The starting design is a 69-residue minibinder, and its target is a Roadblock/LAMTOR2 domain-containing protein from Methanosarcinales.

Target sequence: MSRKNTLDNMFQWVRQDLSNIGGVKMSLVASRDGYIFSQPDKSNTEKYTKASATLLRTADNAMSKSGQNCLKRVIIDYPNERLIATRAGPKALVAVLIEPNTELDHIIPELDRAAWKVQEIL

Starting binder: MKREKITITLVDDDGDEWELEVFISPDELPAFLEANIVPLYNRSKRPYFVPTNPAFEFTVRRVRKEAAQ

The binder lays its first strand alongside a target strand, making backbone hydrogen bonds from the target's Lys72 to Asp77. The loop that follows reaches the target's Asn69 and Cys70, while the binder's first helix rests on a target helix running from Lys47 to Met63. Every structure and every effect on binding here is computed, a judgement of a predicted interface with no measurement behind it. Each variant is built on the working design, the best one so far, and compared with it.

## Variant 1

We begin with aspartate 13 to asparagine and leucine 33 to lysine. The binder's Asp13 forms a salt bridge with the target's Arg87, and Leu33 sits against target Ala51, Thr54 and Leu55.

These edits are predicted to make it bind far worse. Asn13 keeps a backbone bond to target Cys70 but loses the bridge, and Lys33 only grazes the target helix. A charge probably suits that largely nonpolar patch poorly, though either edit could contribute.

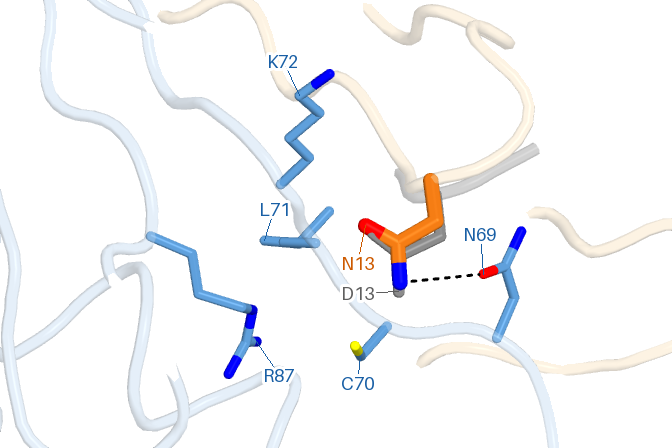
Aspartate 13 to asparagine near target Asn69, Cys70 and Arg87, with the old side chain gray, the new one orange and target residues blue. These views use one predicted model apiece and draw its polar contacts as dashes; the text follows the consensus of the predictions, so the two can differ.

## Variant 2

Next come threonine 7 to lysine and aspartate 27 to tryptophan. Thr7 bonds through its backbone to target Asp77, and Asp27 pairs with target Lys47.

Basically, predicted binding goes nowhere. Lys7 adds a salt bridge to Asp77, while Trp27 gives one up to lie against target Asn44 and Lys47. The changes may cancel, or neither may matter much.

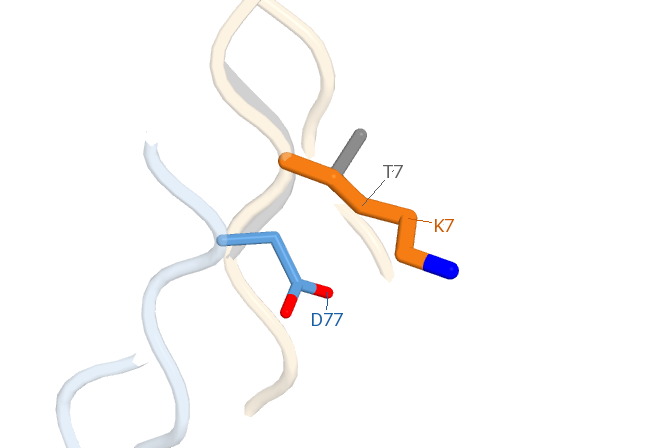
Threonine 7 to lysine beside target Asp77.

## Variant 3

Now take glutamate 4 to leucine and glutamate 34 to methionine. Glu4 touches target Pro79, and Glu34 meets target Thr54 and forms a salt bridge with Arg57.

Against the target, this form is predicted to perform on a par with the working design. The pose changes, putting Leu4 on target Tyr78 and Met34 on Ala62, so the new contacts reflect more than local swaps.

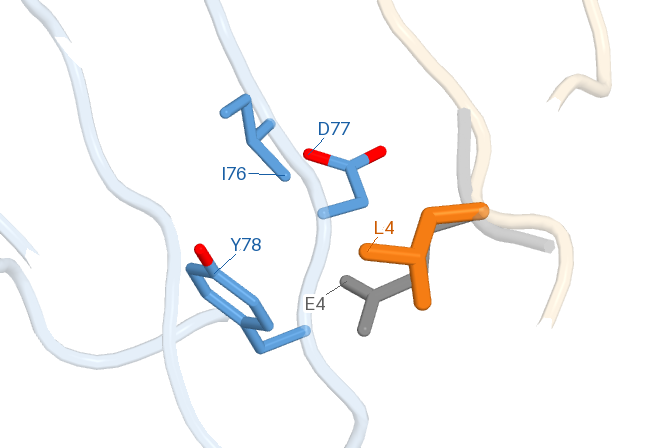
Glutamate 4 to leucine near target Ile76, Asp77 and Tyr78, with the old binder laid onto the new pose.

## Variant 4

Here we have proline 39 to methionine and phenylalanine 49 to leucine. Pro39 only brushes the target helix, and Phe49 rests on target Leu55.

The binder is expected to bind no differently. Neither new residue holds a steady target contact, suggesting that both positions are peripheral.

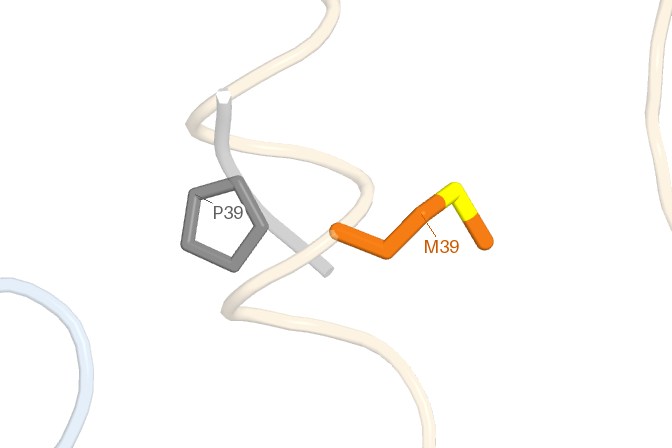
Proline 39 to methionine, with the old binder laid onto the new pose and no target residue close enough to draw.

## Variant 5

This variant combines isoleucine 6 to valine, aspartate 14 to asparagine and glutamate 34 to valine. Ile6 leans on target Tyr78, Asp14 hydrogen-bonds to target Asn69, and Glu34 contacts target Thr54 and Arg57.

The edits push predicted binding downward. All three new residues make only glancing contact, and the binder's Pro26 and Leu29 also leave Tyr78. Looser packing around that ring is a plausible cause.

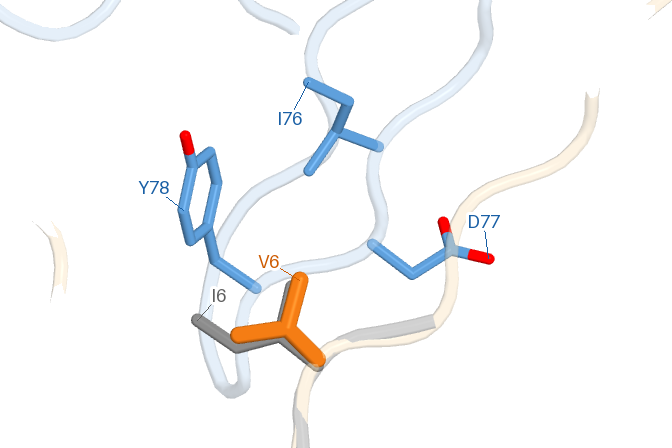
Isoleucine 6 to valine near target Ile76, Asp77 and Tyr78.

## Variant 6

The edits are aspartate 13 to threonine and lysine 45 to threonine. Asp13 engages target Asn69, Cys70 and Arg87, while Lys45 has no steady partner.

In the prediction, this form performs level with the working design. Thr13 keeps the backbone bond to Cys70 and loses the salt bridge, and Thr45 stays clear of the target. The bridge looks dispensable, which shifts suspicion for the first variant toward Lys33.

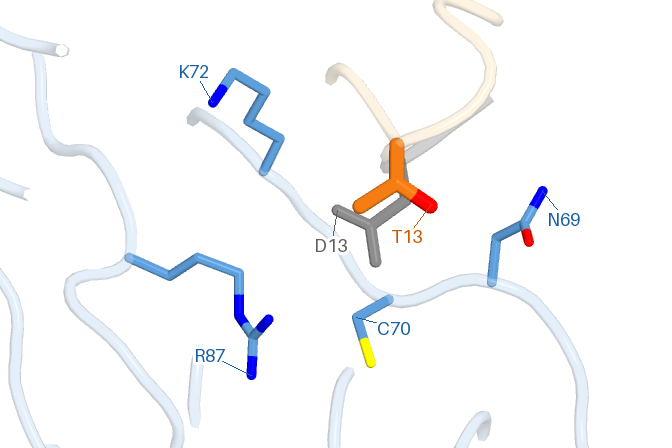
Aspartate 13 to threonine near target Asn69, Cys70 and Arg87.

## Variant 7

Consider threonine 7 to serine, leucine 10 to methionine and glutamate 34 to proline. Thr7 pairs with target Asp77, Leu10 nestles against target Leu71 and Val74, and Glu34 reaches target Thr54 and Arg57.

Together they are predicted to weaken binding. Ser7 keeps its backbone bond, but Met10 loses Val74 and Pro34 loses Arg57. Proline may also distort the binder's helix, since neighboring Leu33 slips off target Ala51.

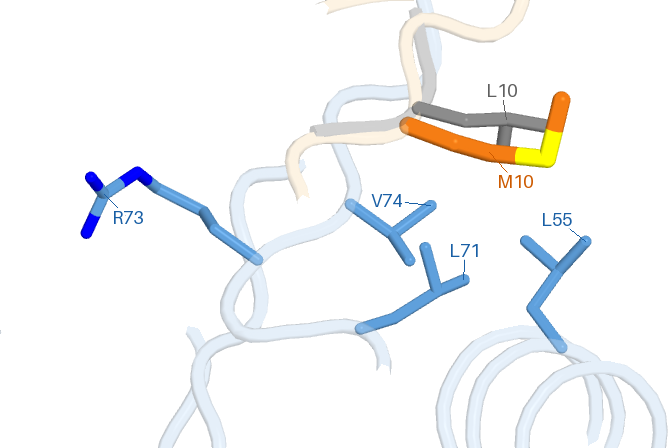
Leucine 10 to methionine near target Leu55, Leu71 and Val74.

## Variant 8

Now come aspartate 12 to phenylalanine and alanine 31 to glutamate. Asp12 skims target Cys70, Leu71 and Lys72, and Ala31 has no steady contact.

Basically, predicted binding moves upward, and this becomes the working design. Phe12 settles against target Met63 and Leu71, and the binder's Tyr41 gains target Ala59. Glu31 stays off the interface, so the likelier cause is a ring covering nonpolar surface that a carboxylate could not use.

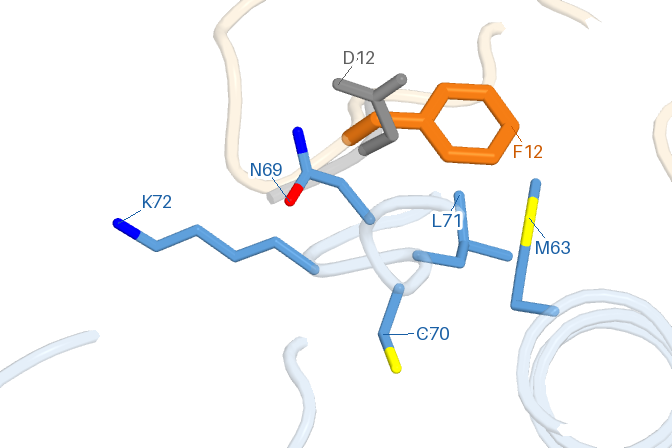
Aspartate 12 to phenylalanine near target Met63, Cys70 and Leu71.

## Variant 9

We add valine 11 to isoleucine, aspartate 14 to asparagine and serine 44 to leucine. Val11 bonds to the target strand and touches its Arg73, Asp14 hydrogen-bonds to target Asn69, and Ser44 has no steady partner.

This form is predicted to outperform the working design, and all three edits are carried forward. Ile11 extends to target Ile75, and Asn14 adds a backbone hydrogen bond with Asn69. Leu44 makes no steady contact, but the binder's Tyr41 and Lys45 now bond to the target helix's backbone. The gain may be shared, especially as Asn14 also appeared in a losing variant.

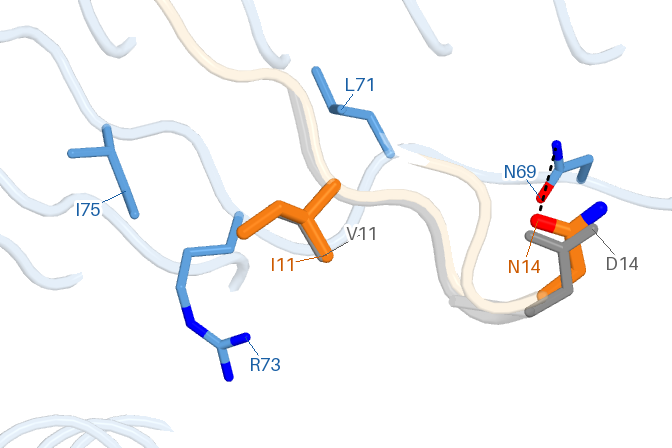
Valine 11 to isoleucine and aspartate 14 to asparagine near target Asn69, Arg73 and Ile75.

## Variant 10

Next are proline 30 to valine, isoleucine 37 to leucine and alanine 55 to glutamate. Pro30 touches target Lys47 and Lys50, Ile37 touches target Leu55 and Thr58, and the binder's Ala55 has no steady contact.

These are expected to leave binding much as it was. Val30 shifts to target Lys50 and Ala51, Leu37 adds Thr54, and Glu55 finds no partner. The binder's Pro26 and Asp27 lose contacts, perhaps offsetting the gains.

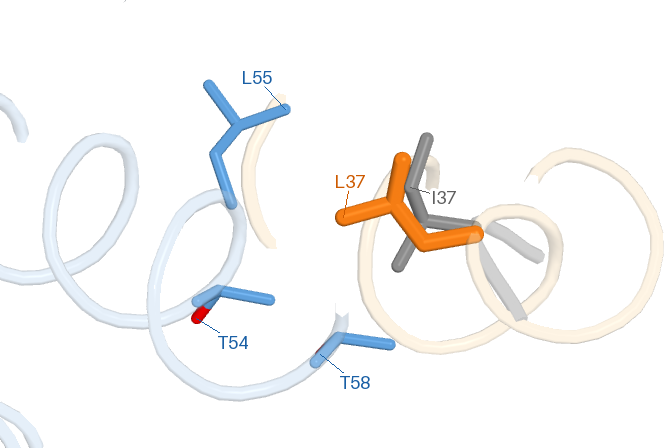
Isoleucine 37 to leucine beside target Thr54, Leu55 and Thr58.

## Variant 11

Here the edits are leucine 10 to phenylalanine, proline 30 to glutamate and leucine 33 to valine. Leu10 contacts target Leu71 and Val74, Pro30 target Lys47 and Lys50, and Leu33 target Ala51 and Leu55.

They drive predicted binding down. Phe10 trades Val74 for Leu55, Glu30 pairs with target Arg57, and Val33 moves to target Thr54, Thr58 and Ala59. The binder's helix seems to slide, and a new salt bridge does not make up for it.

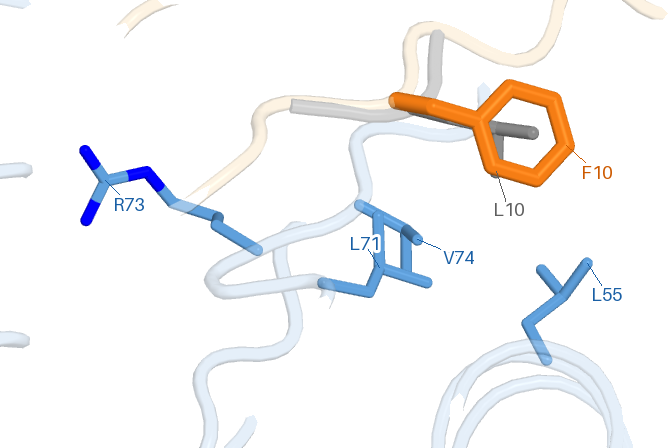
Leucine 10 to phenylalanine near target Leu55, Leu71 and Val74.

## Variant 12

Take glutamate 4 to aspartate, phenylalanine 12 to leucine and leucine 33 to tyrosine. Glu4 meets target Pro79, Phe12 spans target Met63 and Asn69 through Leu71, and Leu33 covers target Ala51 and Leu55.

This form is predicted to perform far below the working design. Asp4 retains Pro79, but Leu12 holds only Leu71, and the binder's adjacent loop loses contacts. Tyr33 keeps leucine's partners and adds target Thr54, though its bulk may fit poorly. Losing the ring at 12 probably contributes.

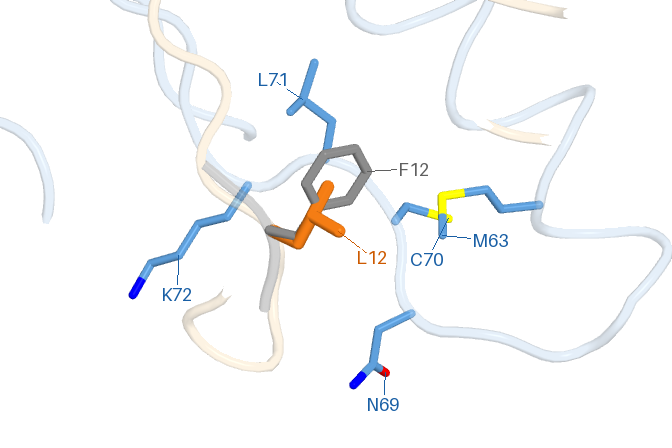
Phenylalanine 12 to leucine near target Met63, Asn69, Cys70 and Leu71.

## Variant 13

Now we try aspartate 13 to serine, aspartate 27 to leucine and glutamate 34 to arginine. The old residues form salt bridges with target Arg87, Lys47 and Arg57, respectively.

The edits are predicted to make it bind worse. Ser13 gains hydrogen bonds to the target loop, but Leu27 loses steady contact and Arg34 scarcely reaches the target. Each bridge has been lost before without evident cost, so the trouble may be losing them together, or placing a positive charge near Arg57.

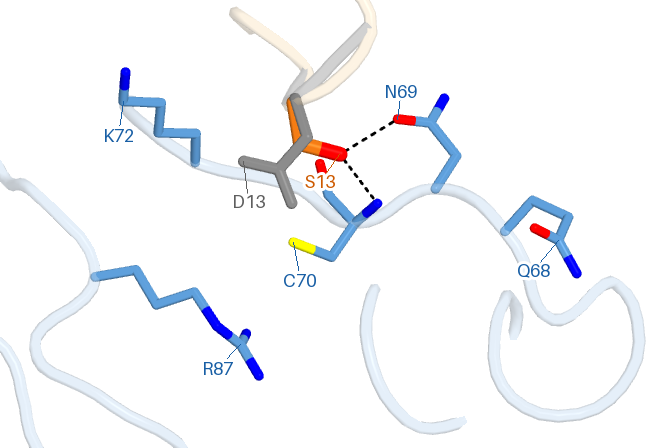
Aspartate 13 to serine near target Asn69, Cys70 and Arg87.

## Variant 14

This set is aspartate 13 to glutamate, asparagine 14 to arginine and lysine 45 to isoleucine. Asp13 contacts target Cys70 and Arg87, Asn14 bonds to target Asn69, and Lys45 reaches target Ala62 and Met63.

Basically, computed binding stays put. The Arg87 bridge goes, but Glu13 and Arg14 hold the target loop through backbone bonds, and Ile45 still touches Met63. These positions appear tolerant of side-chain changes.

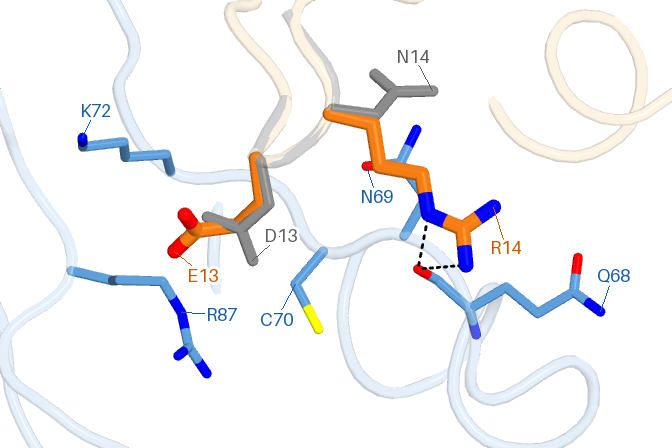
Aspartate 13 to glutamate and asparagine 14 to arginine near target Asn69, Cys70, Lys72 and Arg87.

## Variant 15

We return to proline 30 to valine and isoleucine 37 to leucine, on their own. Pro30 lies on target Lys47 and Lys50, and Ile37 on target Leu55 and Thr58.

This form is predicted to match the working design. The contacts shift just as in variant 10, so the binder's Glu55 apparently made little difference there.

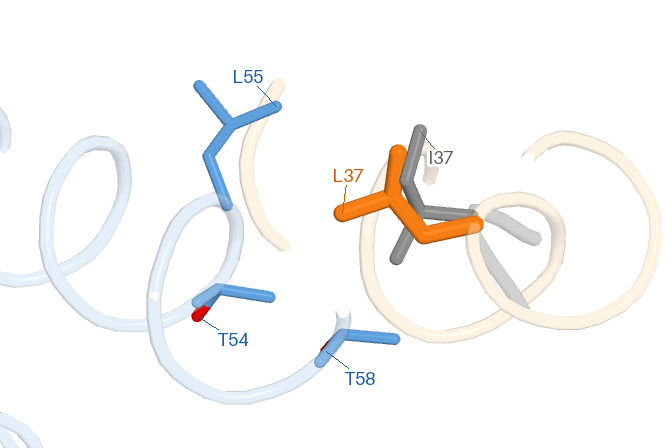
Isoleucine 37 to leucine against target Thr54, Leu55 and Thr58.

## Variant 16

Next come leucine 10 to asparagine and leucine 33 to glycine. Leu10 sits on target Leu71 and Val74, and Leu33 on target Ala51 and Leu55.

The binder is expected to bind less well. Asn10 retains only Leu71, Gly33 hardly touches the target, and the binder's Tyr41 loses its hydrogen bond. A polar amide and a missing side chain probably leave this hydrophobic surface poorly covered.

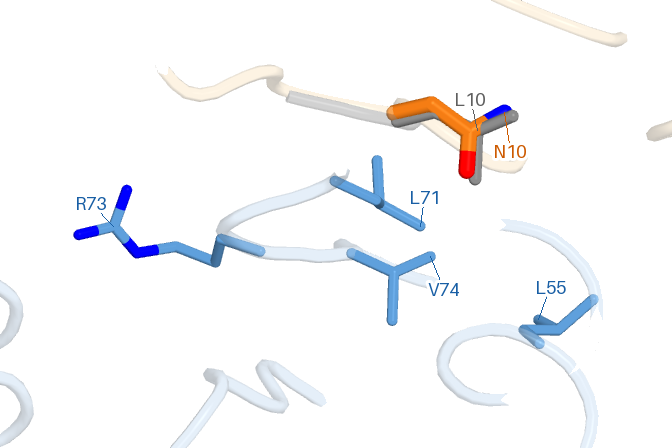
Leucine 10 to asparagine near target Leu55, Leu71 and Val74.

## Variant 17

Here are two charge reversals, glutamate 4 to arginine and lysine 65 to glutamate. Glu4 touches target Pro79, and Lys65 has no steady contact.

They move predicted binding neither up nor down. Arg4 still touches Pro79 and Glu65 remains off the interface, so charge seems unimportant at these sites.

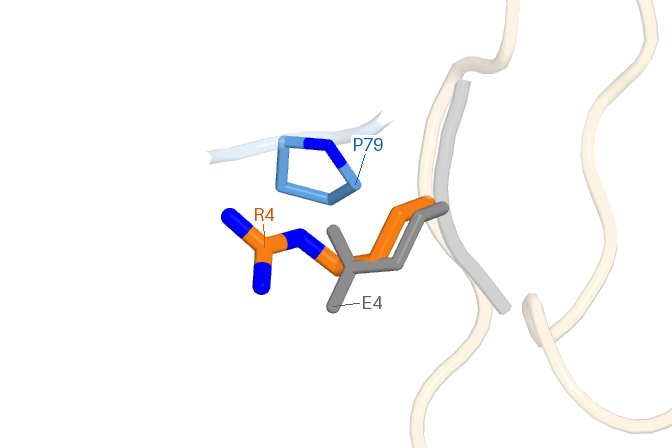
Glutamate 4 to arginine beside target Pro79.

## Variant 18

Consider leucine 10 to isoleucine, phenylalanine 12 to arginine and aspartate 27 to glutamate. Leu10 meets target Leu71 and Val74, Phe12 covers target Met63 and the nearby loop, and Asp27 pairs with target Lys47.

This form is predicted to fall short of the working design. Glu27 preserves the bridge, but Ile10 and Arg12 each keep only Leu71. As with leucine at 12, the binder's loop loses contacts, suggesting that the ring helps seat it.

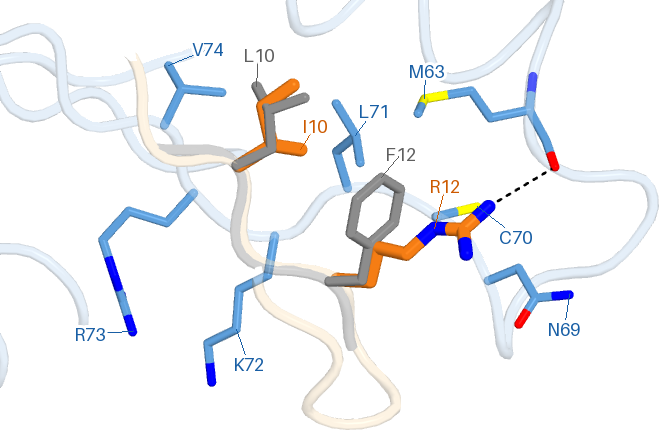
Phenylalanine 12 to arginine and leucine 10 to isoleucine near target Met63, Leu71 and Val74.

## Variant 19

Now proline 30 to valine and isoleucine 37 to leucine are joined by leucine 40 to isoleucine. Pro30 contacts target Lys47 and Lys50, Ile37 contacts target Leu55 and Thr58, and Leu40 has no steady partner.

These edits are predicted to make it bind better, and all are kept. Val30 and Leu37 repack as before, the binder's Ile8 reaches target Leu55, and its Leu44 gains target Met63, although Glu34 loses its salt bridge. Only Ile40 separates this from variant 15, so it tips the balance in this setting. It has no steady target contact itself and may act by adjusting how the binder's helix sits.

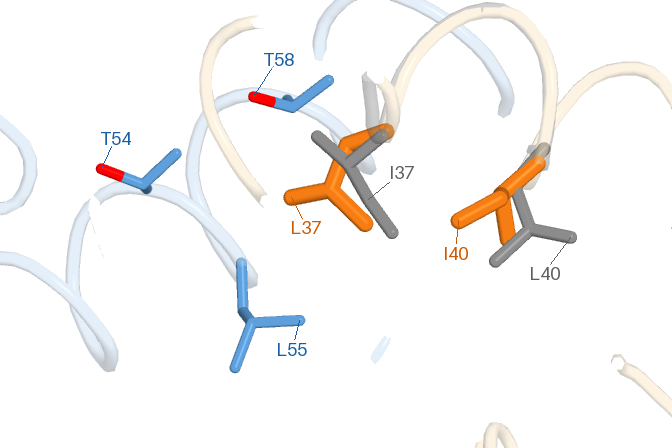
Isoleucine 37 to leucine and leucine 40 to isoleucine near target Thr54, Leu55 and Thr58.

## What the target wants

The best design carries the edits of variants 8, 9 and 19. It is predicted to bind far better than the start, with a confidently modelled interface.

Final binder: MKREKITITLIFDNGDEWELEVFISPDELVEFLEANLVPIYNRLKRPYFVPTNPAFEFTVRRVRKEAAQ

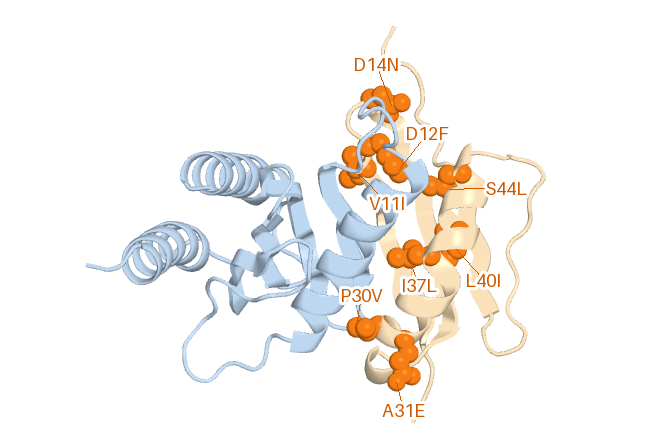
The whole final complex, with the target pale blue, the binder pale orange and side chains that differ from the start as orange spheres.

The predictions favor a paired strand backed by hydrophobic packing. Keep the backbone bonds from binder positions 7, 9, 11 and 13. Put phenylalanine at 12 over target Met63 and Leu71, and isoleucine at 11 toward target Arg73 and Ile75. Preserve the binder's Ile6 and Leu29 against target Tyr78.

Keep leucine at binder positions 10 and 33, facing target Leu71 and Leu55, respectively. Every variant replacing either fared worse, though always alongside other edits. Along the binder's helix, the predictions favor Val30 and Leu37 together with Ile40, while Tyr41 and Leu44 cover the region around target Met63.

Binder positions 4, 13, 14 and 27 are more forgiving, and no single salt bridge appears essential. The predictions argue against charged or smaller residues at 12, polar or reshaped side chains at 10 and 33, and, less certainly, proline, valine or arginine at 34.